Designing a minibinder against a FecR domain protein

The target is a bacterial FecR C-terminal domain-containing protein, possibly a single domain of it.

Target sequence: MEYISWKDGYMQLNKATLTDVLKKIGRYYNIEFNYDAALNLQDQTCSGKLFLSDNLNDVLESFSKMTFLEYITMNDGVIYIDRPGKL

Starting binder: SEMIESFANFVLKHAKEEGKLKEPITEEILEKAMKVVAKYLAENPGDYDVDEVATQFLAAIKQ

Here is the predicted structure of the unmutated complex.
């Protein structure tokens, strides 16, 4: 089940895998994520509203708080995801 | 504990934005939310359901 509502400013998540959520964020903002397969993000899910805005950092901060992950943007524009304290 | 607090704050903010929590987010409210979050995550590892946690929290304070 997949949906985004730009008129309402959020992406509705219903047991969405973390990999699927990252793919949708990446497509919407035209960005690339990098993370270790050992994180098993495809086996973790989240549900709720992820509010979207012109400020990508706000979106990533919300996703980070929602899923217990950290992120850092590298000079090449790729966003690295890992467990807290690993980046 | 930092992770649970961060998630609890996210849940409480979400509940206020949806109009389901009318009280201000006080330390007492946050502490109650953190207990609900901790229990939920222990029972549902790897499943971060903000809506369900908010529902359980709101039920817990309905007294």
């Amino acid at each position: 089940m997949e949906y985004i509502s730009w008129k309402d400013g959020y992406m509705q998540l219903n047991k969405a895998t973390l990999t699927d959520v990252l793919k949708k964020i990446g497509r919407y903002y035209n960005i690339e994520f990098n993370y270790d397969a050992a994180l098993n993000l495809q086996d973790q899910t989240c549900s709720g509203k992820l509010f979207l805005s012109d400020n990508l950092n706000d979106v990533l901060e919300s996703f980070s708080k929602m899923t217990f992950l950290e992120y850092i943007t590298m000079n090449d524009g790729v966003i690295y995801i890992d467990r807290p304290g690993k980046l | 504990s930092e992770m649970i607090e961060s998630f609890a704050n996210f849940v409480l903010k979400h509940a206020k934005e949806e109009g389901k929590l009318k009280e201000p987010i006080t330390e007492e409210i946050l502490e109650k939310a953190m207990k609900v979050v901790a229990k939920y995550l222990a029972e549902n590892p790897g499943d971060y359901d903000v809506d369900e946690v908010a529902t359980q929290f709101l039920a817990a304070i309905k007294q």

Every structure and outcome here is a computed prediction, and none has been measured.

Step 1 swaps the binder's S to D at position 6, D to E at 47 and D to L at 49. Adding these should make binding far weaker than in the starting design, our first reference. There, the binder's strand residues D47 and D49 both form salt bridges with target K15. The variant cannot be placed reliably, perhaps partly because leucine removes one charge and glutamate displaces the other.

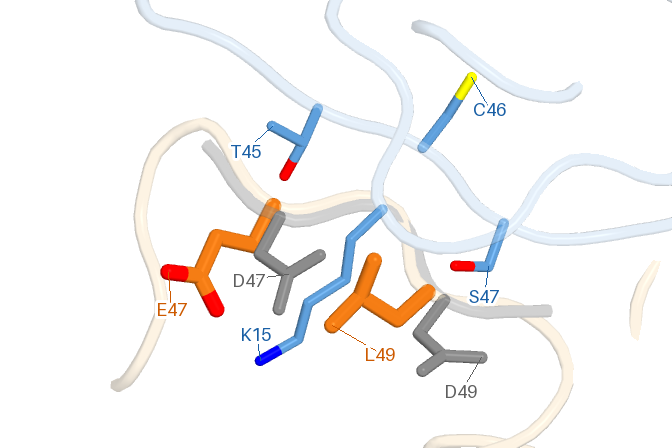
D to L at 49 and D to E at 47 beside target K15, T45 and S47, with old side chains gray, new ones orange and target residues blue. Throughout, dashed lines are the polar contacts of just the one model drawn; only those that persist from model to model count as bonds in the text.

Step 2 swaps F to V at position 10, E to Q at 17 and E to L at 18, all in the first helix. Versus the reference, this is predicted to bind worse. F10 lies against target S62, K65 and M66, while the smaller valine reaches only K65. Leucine also gives up E18's salt bridge to target K49.

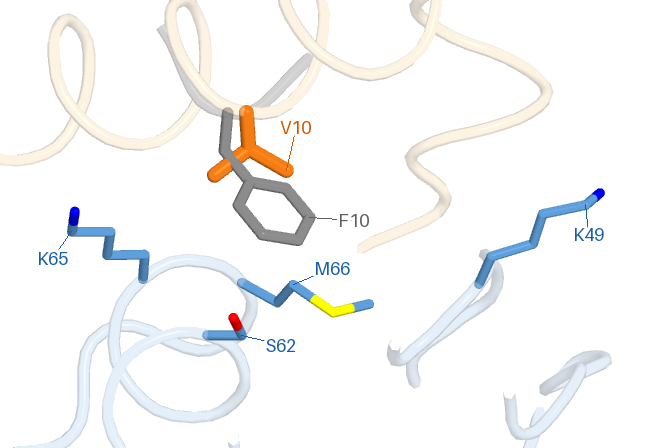
F to V at 10, with target S62, K65 and M66.

Step 3 swaps M to R at position 3, H to Y at 14 and V to T at 50. Of variant and reference, the variant is modelled as far weaker. Y14 gains a hydrogen bond to target K49's backbone, but position 3 loses target P84, position 50 loses target M66, and binder D49 loses its salt bridge.

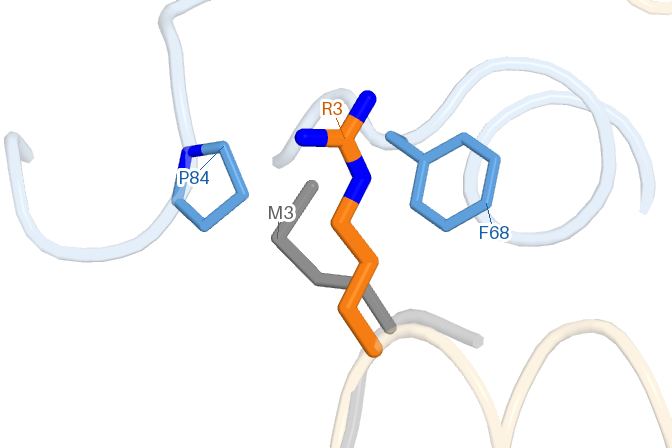
M to R at 3, with target F68 and P84.

Step 4 repeats M to R at position 3 and H to Y at 14, now with Y to F at 48. Given these, the model expects improved binding, and all three carry forward in a new reference. Without its hydroxyl, strand residue 48 drops a hydrogen bond to target Q44 and trades target F68 for M66. Y14 bonds to target K49's backbone and meets target F51, while binder S6 bonds to target K65's backbone. The contrast with step 3 points to position 48, 50 or both.

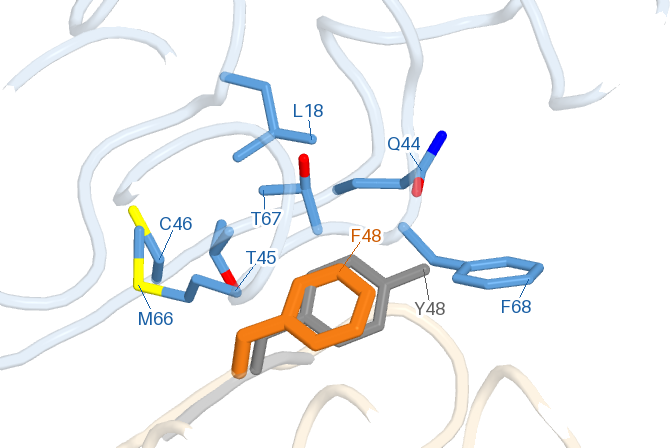
Y to F at 48, with target Q44, M66, T67 and F68.

Step 5 swaps R to K at position 3, E to K at 18 and F to L at 48. The predicted interaction is badly undermined, with no dependable pose. Lysine at 18 would face like-charged target K49, and leucine may fill less of the space F48 occupies against target C46, M66 and T67.

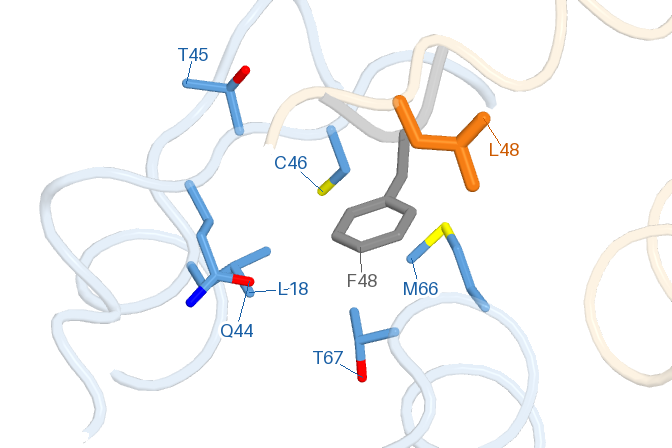
F to L at 48, overlaid on the reference pose, with target C46, M66 and T67.

Step 6 swaps R to S at position 3, F to S at 10 and K to N at 13. Computed affinity turns out far lower, and the binder's placement is uncertain. K13 has no stable contact to lose, so likelier causes are removing F10 from target S62, K65 and M66, and R3 from target F68.

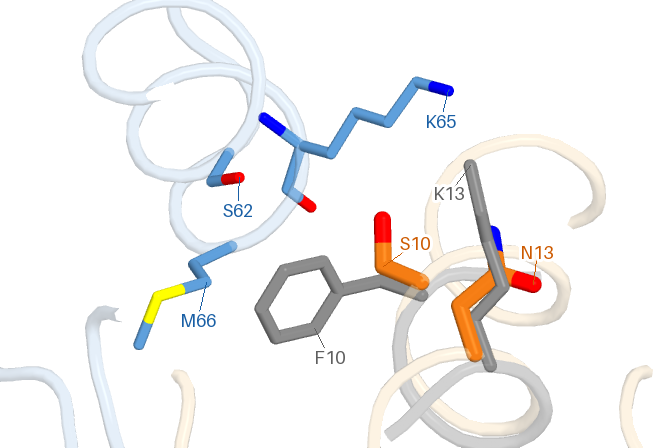
F to S at 10 and K to N at 13, with target S62, K65 and M66.

Step 7 swaps E to D at position 2, F to Y at 48 and V to T at 50. These should make binding much weaker. Y48 recovers its bond to target Q44, but the shorter D2 leaves target F68, and binder S6 loses its hydrogen bond. T50 again lacks valine's contact with target M66.

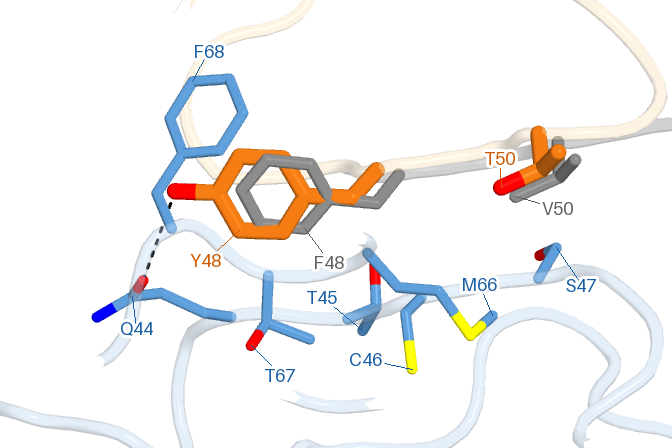
F to Y at 48 and V to T at 50, with target Q44, S47 and M66.

Step 8 swaps F to K at position 10, E to K at 18 and D to G at 47. Against the reference, this is predicted to bind far worse, and no clear pose emerges. The new lysines would sit near target K65 and K49, suggesting repulsion, while glycine has no side chain to bond with target T45.

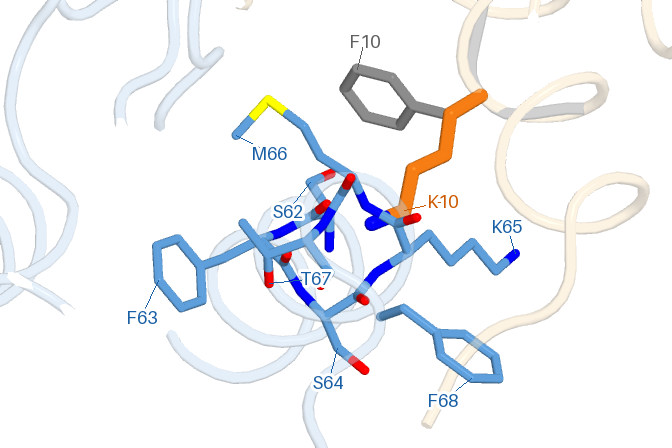
F to K at 10, overlaid on the reference pose, with target S62, K65 and M66.

Step 9 swaps K to E at position 13, E to A at 17 and V to A at 50. The variant is modelled to bind tighter and becomes the reference, with all three swaps kept. Where K13 had no lasting partner, E13 forms a salt bridge with target K65. A17 rests on target F51, which E17 only grazed. A50, in the third helix, keeps the backbone bond to target S47 but loses target M66, so that loss alone seems unlikely to explain the threonine results.

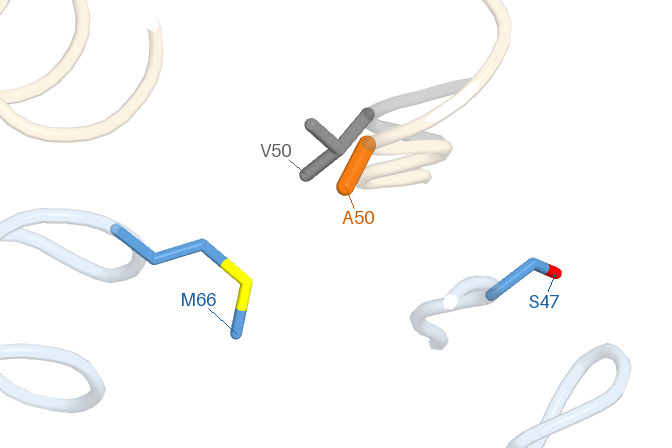
V to A at 50, with target S47 and M66.

Step 10 swaps R to Y at position 3, F to I at 10 and E to F at 13. The model expects greatly diminished binding and cannot settle on a pose. Phenylalanine cannot replace E13's charge pairing with target K65, and branched isoleucine may cover target K65 and M66 less well than a flat ring.

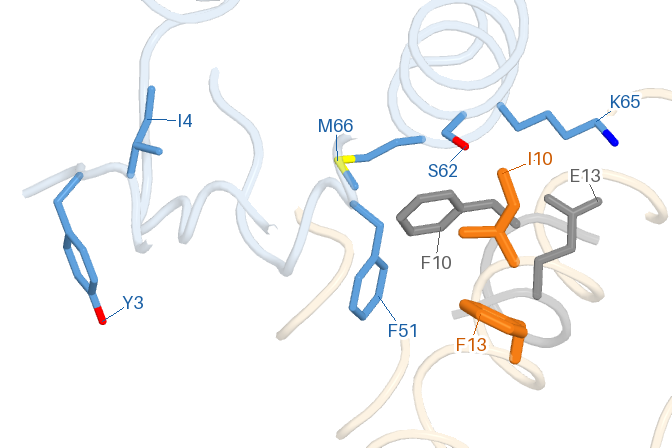
F to I at 10 and E to F at 13, with target F51, K65 and M66.

Step 11 swaps K to E at position 35, E to Y at 52 and A to K at 60. The predicted interaction is essentially undisturbed, and the reference stays. These positions in the second and third helices make no lasting target contact before or after. A few contacts shift elsewhere, including the loss of binder D47's salt bridge, at little apparent cost.

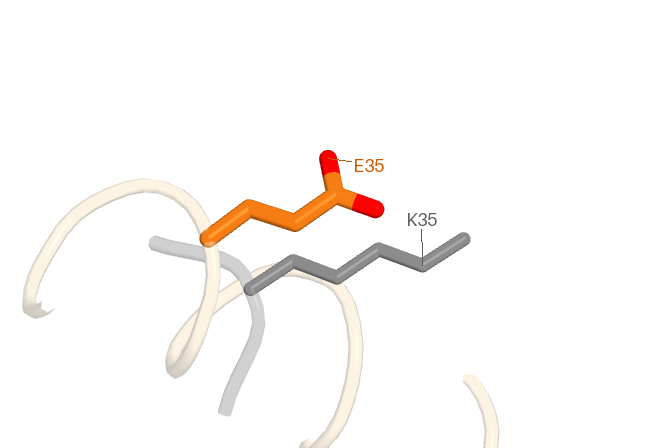
K to E at 35, with no target residue near enough to show.

Step 12 swaps F to I at position 7, E to Y at 52 and F to Y at 57. Predicted affinity comes out far lower, without a trustworthy pose. Only F7 contacts the target, at M66. Losing that ring may matter, or the hydroxyl at 57 may disturb the binder's own fold; the contacts cannot say which.

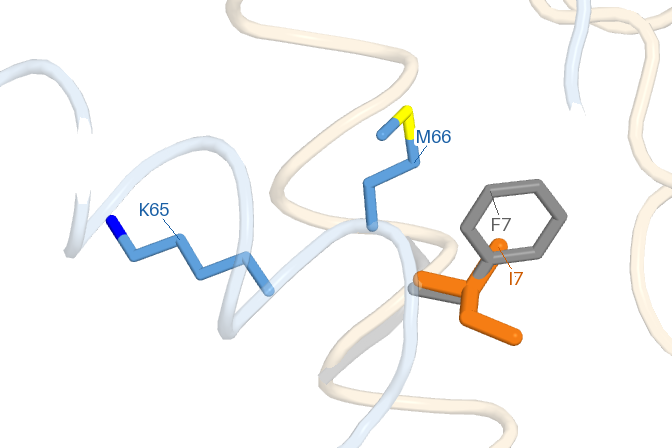
F to I at 7, with target K65 and M66.

Step 13 swaps S to G at position 6, E to K at 13 and F to H at 48. Binding should be far weaker, and the pose is unresolved. Glycine can loosen a helix, lysine reverses the charge facing target K65, and histidine brings polarity to where F48 nestles against target L18, M66 and T67. Any could contribute.

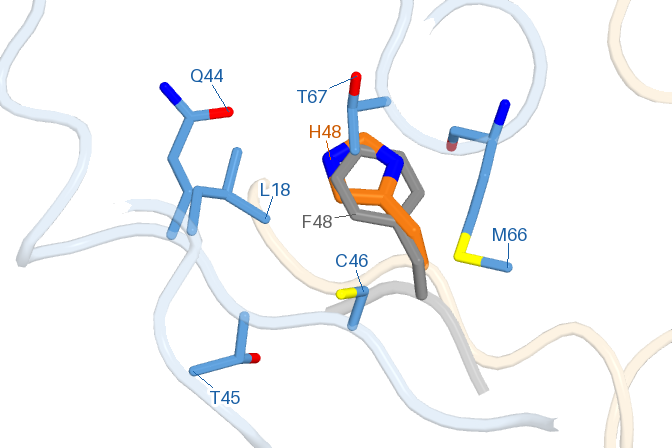
F to H at 48, with target L18, M66 and T67.

Step 14 swaps R to N at position 3, E to S at 13 and D to F at 49. Versus the reference, this is expected to bind much worse, with no convincing placement. Serine cannot keep the salt bridge to target K65, and a bulky ring may fit poorly where D49 meets target S47.

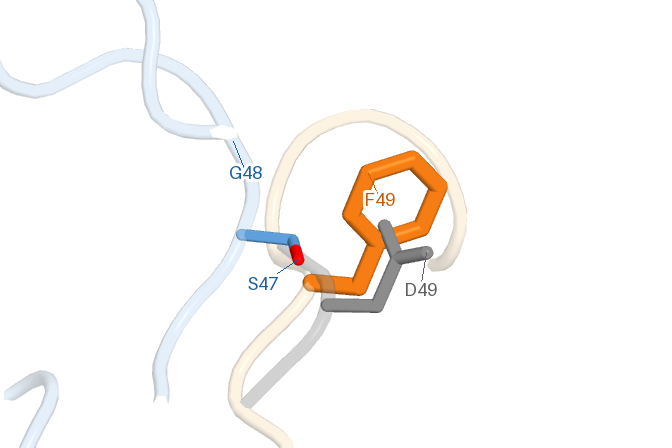
D to F at 49, with target S47 and G48.

Step 15 swaps R to M at position 3, S to K at 6 and F to T at 7. The variant is modelled to bind more weakly than the reference. M3 regains target P84, and T7 takes over S6's hydrogen bond to target K65's backbone. However, F7's contact with target M66 and binder E13's salt bridge both disappear, which may outweigh those gains.

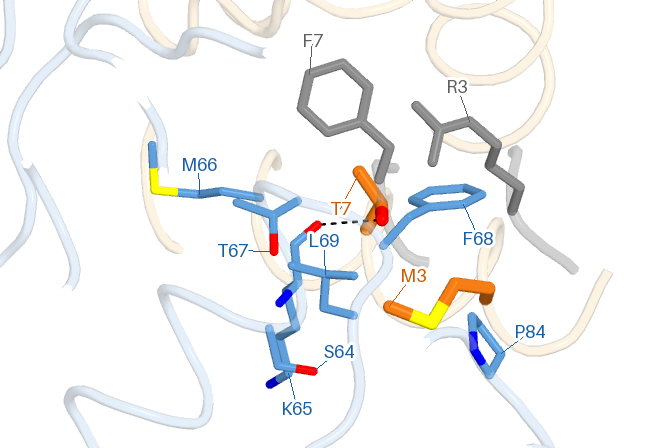
R to M at 3 and F to T at 7, with target K65, M66, F68 and P84.

Step 16 swaps R to I at position 3, S to E at 6 and E to Q at 13. Given these, the model expects sharply diminished binding. Positions 3 and 6 let go of target F68, and both the hydrogen bond and the salt bridge to target K65 vanish. The binder shifts, and its G46 loses a backbone bond to target T45.

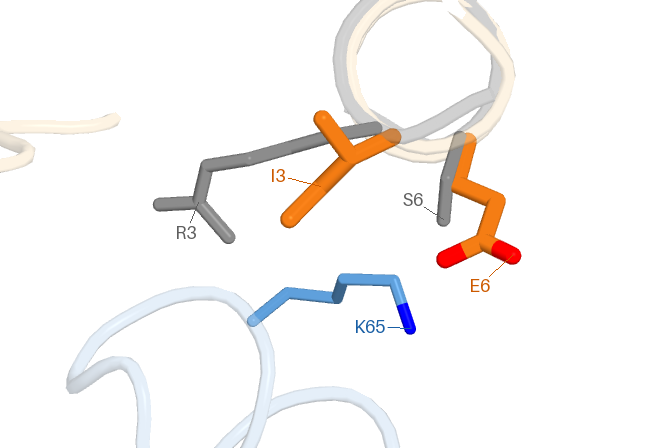
S to E at 6 and R to I at 3 with target K65, the old binder overlaid on the new pose.

The best design overall comes from step 9 and includes the swaps of step 4. It is predicted to bind far better than the start, with a confidently modelled interface.

Final binder: SERIESFANFVLEYAKAEGKLKEPITEEILEKAMKVVAKYLAENPGDFDADEVATQFLAAIKQ

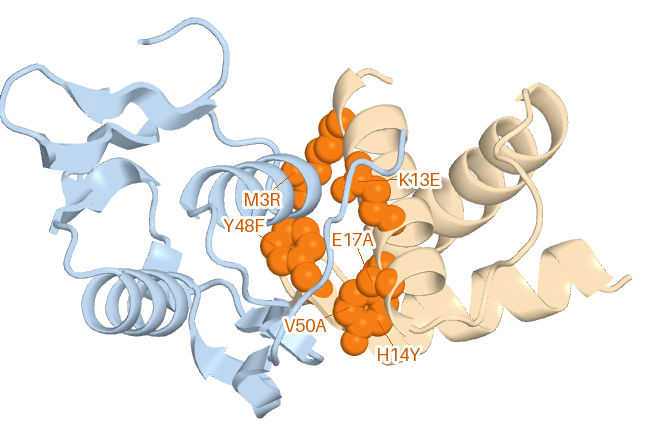
The final complex, with the target pale blue, the binder pale orange and side chains that differ from the start as orange spheres.

The predictions favor a binder that holds this target in two places. Binder positions 46, 48 and 50 pair their backbone with target T45 and S47. Here the preferred side chains appear to be phenylalanine at 48 for the largely nonpolar patch of target L18, M66 and T67, aspartates at 47 and 49, and a small nonpolar residue at 50.

Along the binder's first helix, the predictions favor phenylalanines at 7 and 10 against target M66, with S6 and Y14 bonding to the target's backbone. Glutamates at 13 and 18 complement target K65 and K49. Designs fare worse when they shrink the aromatic residues, put threonine at 50 or face those lysines with positive charge, though swaps always come in threes, so each preference remains an inference.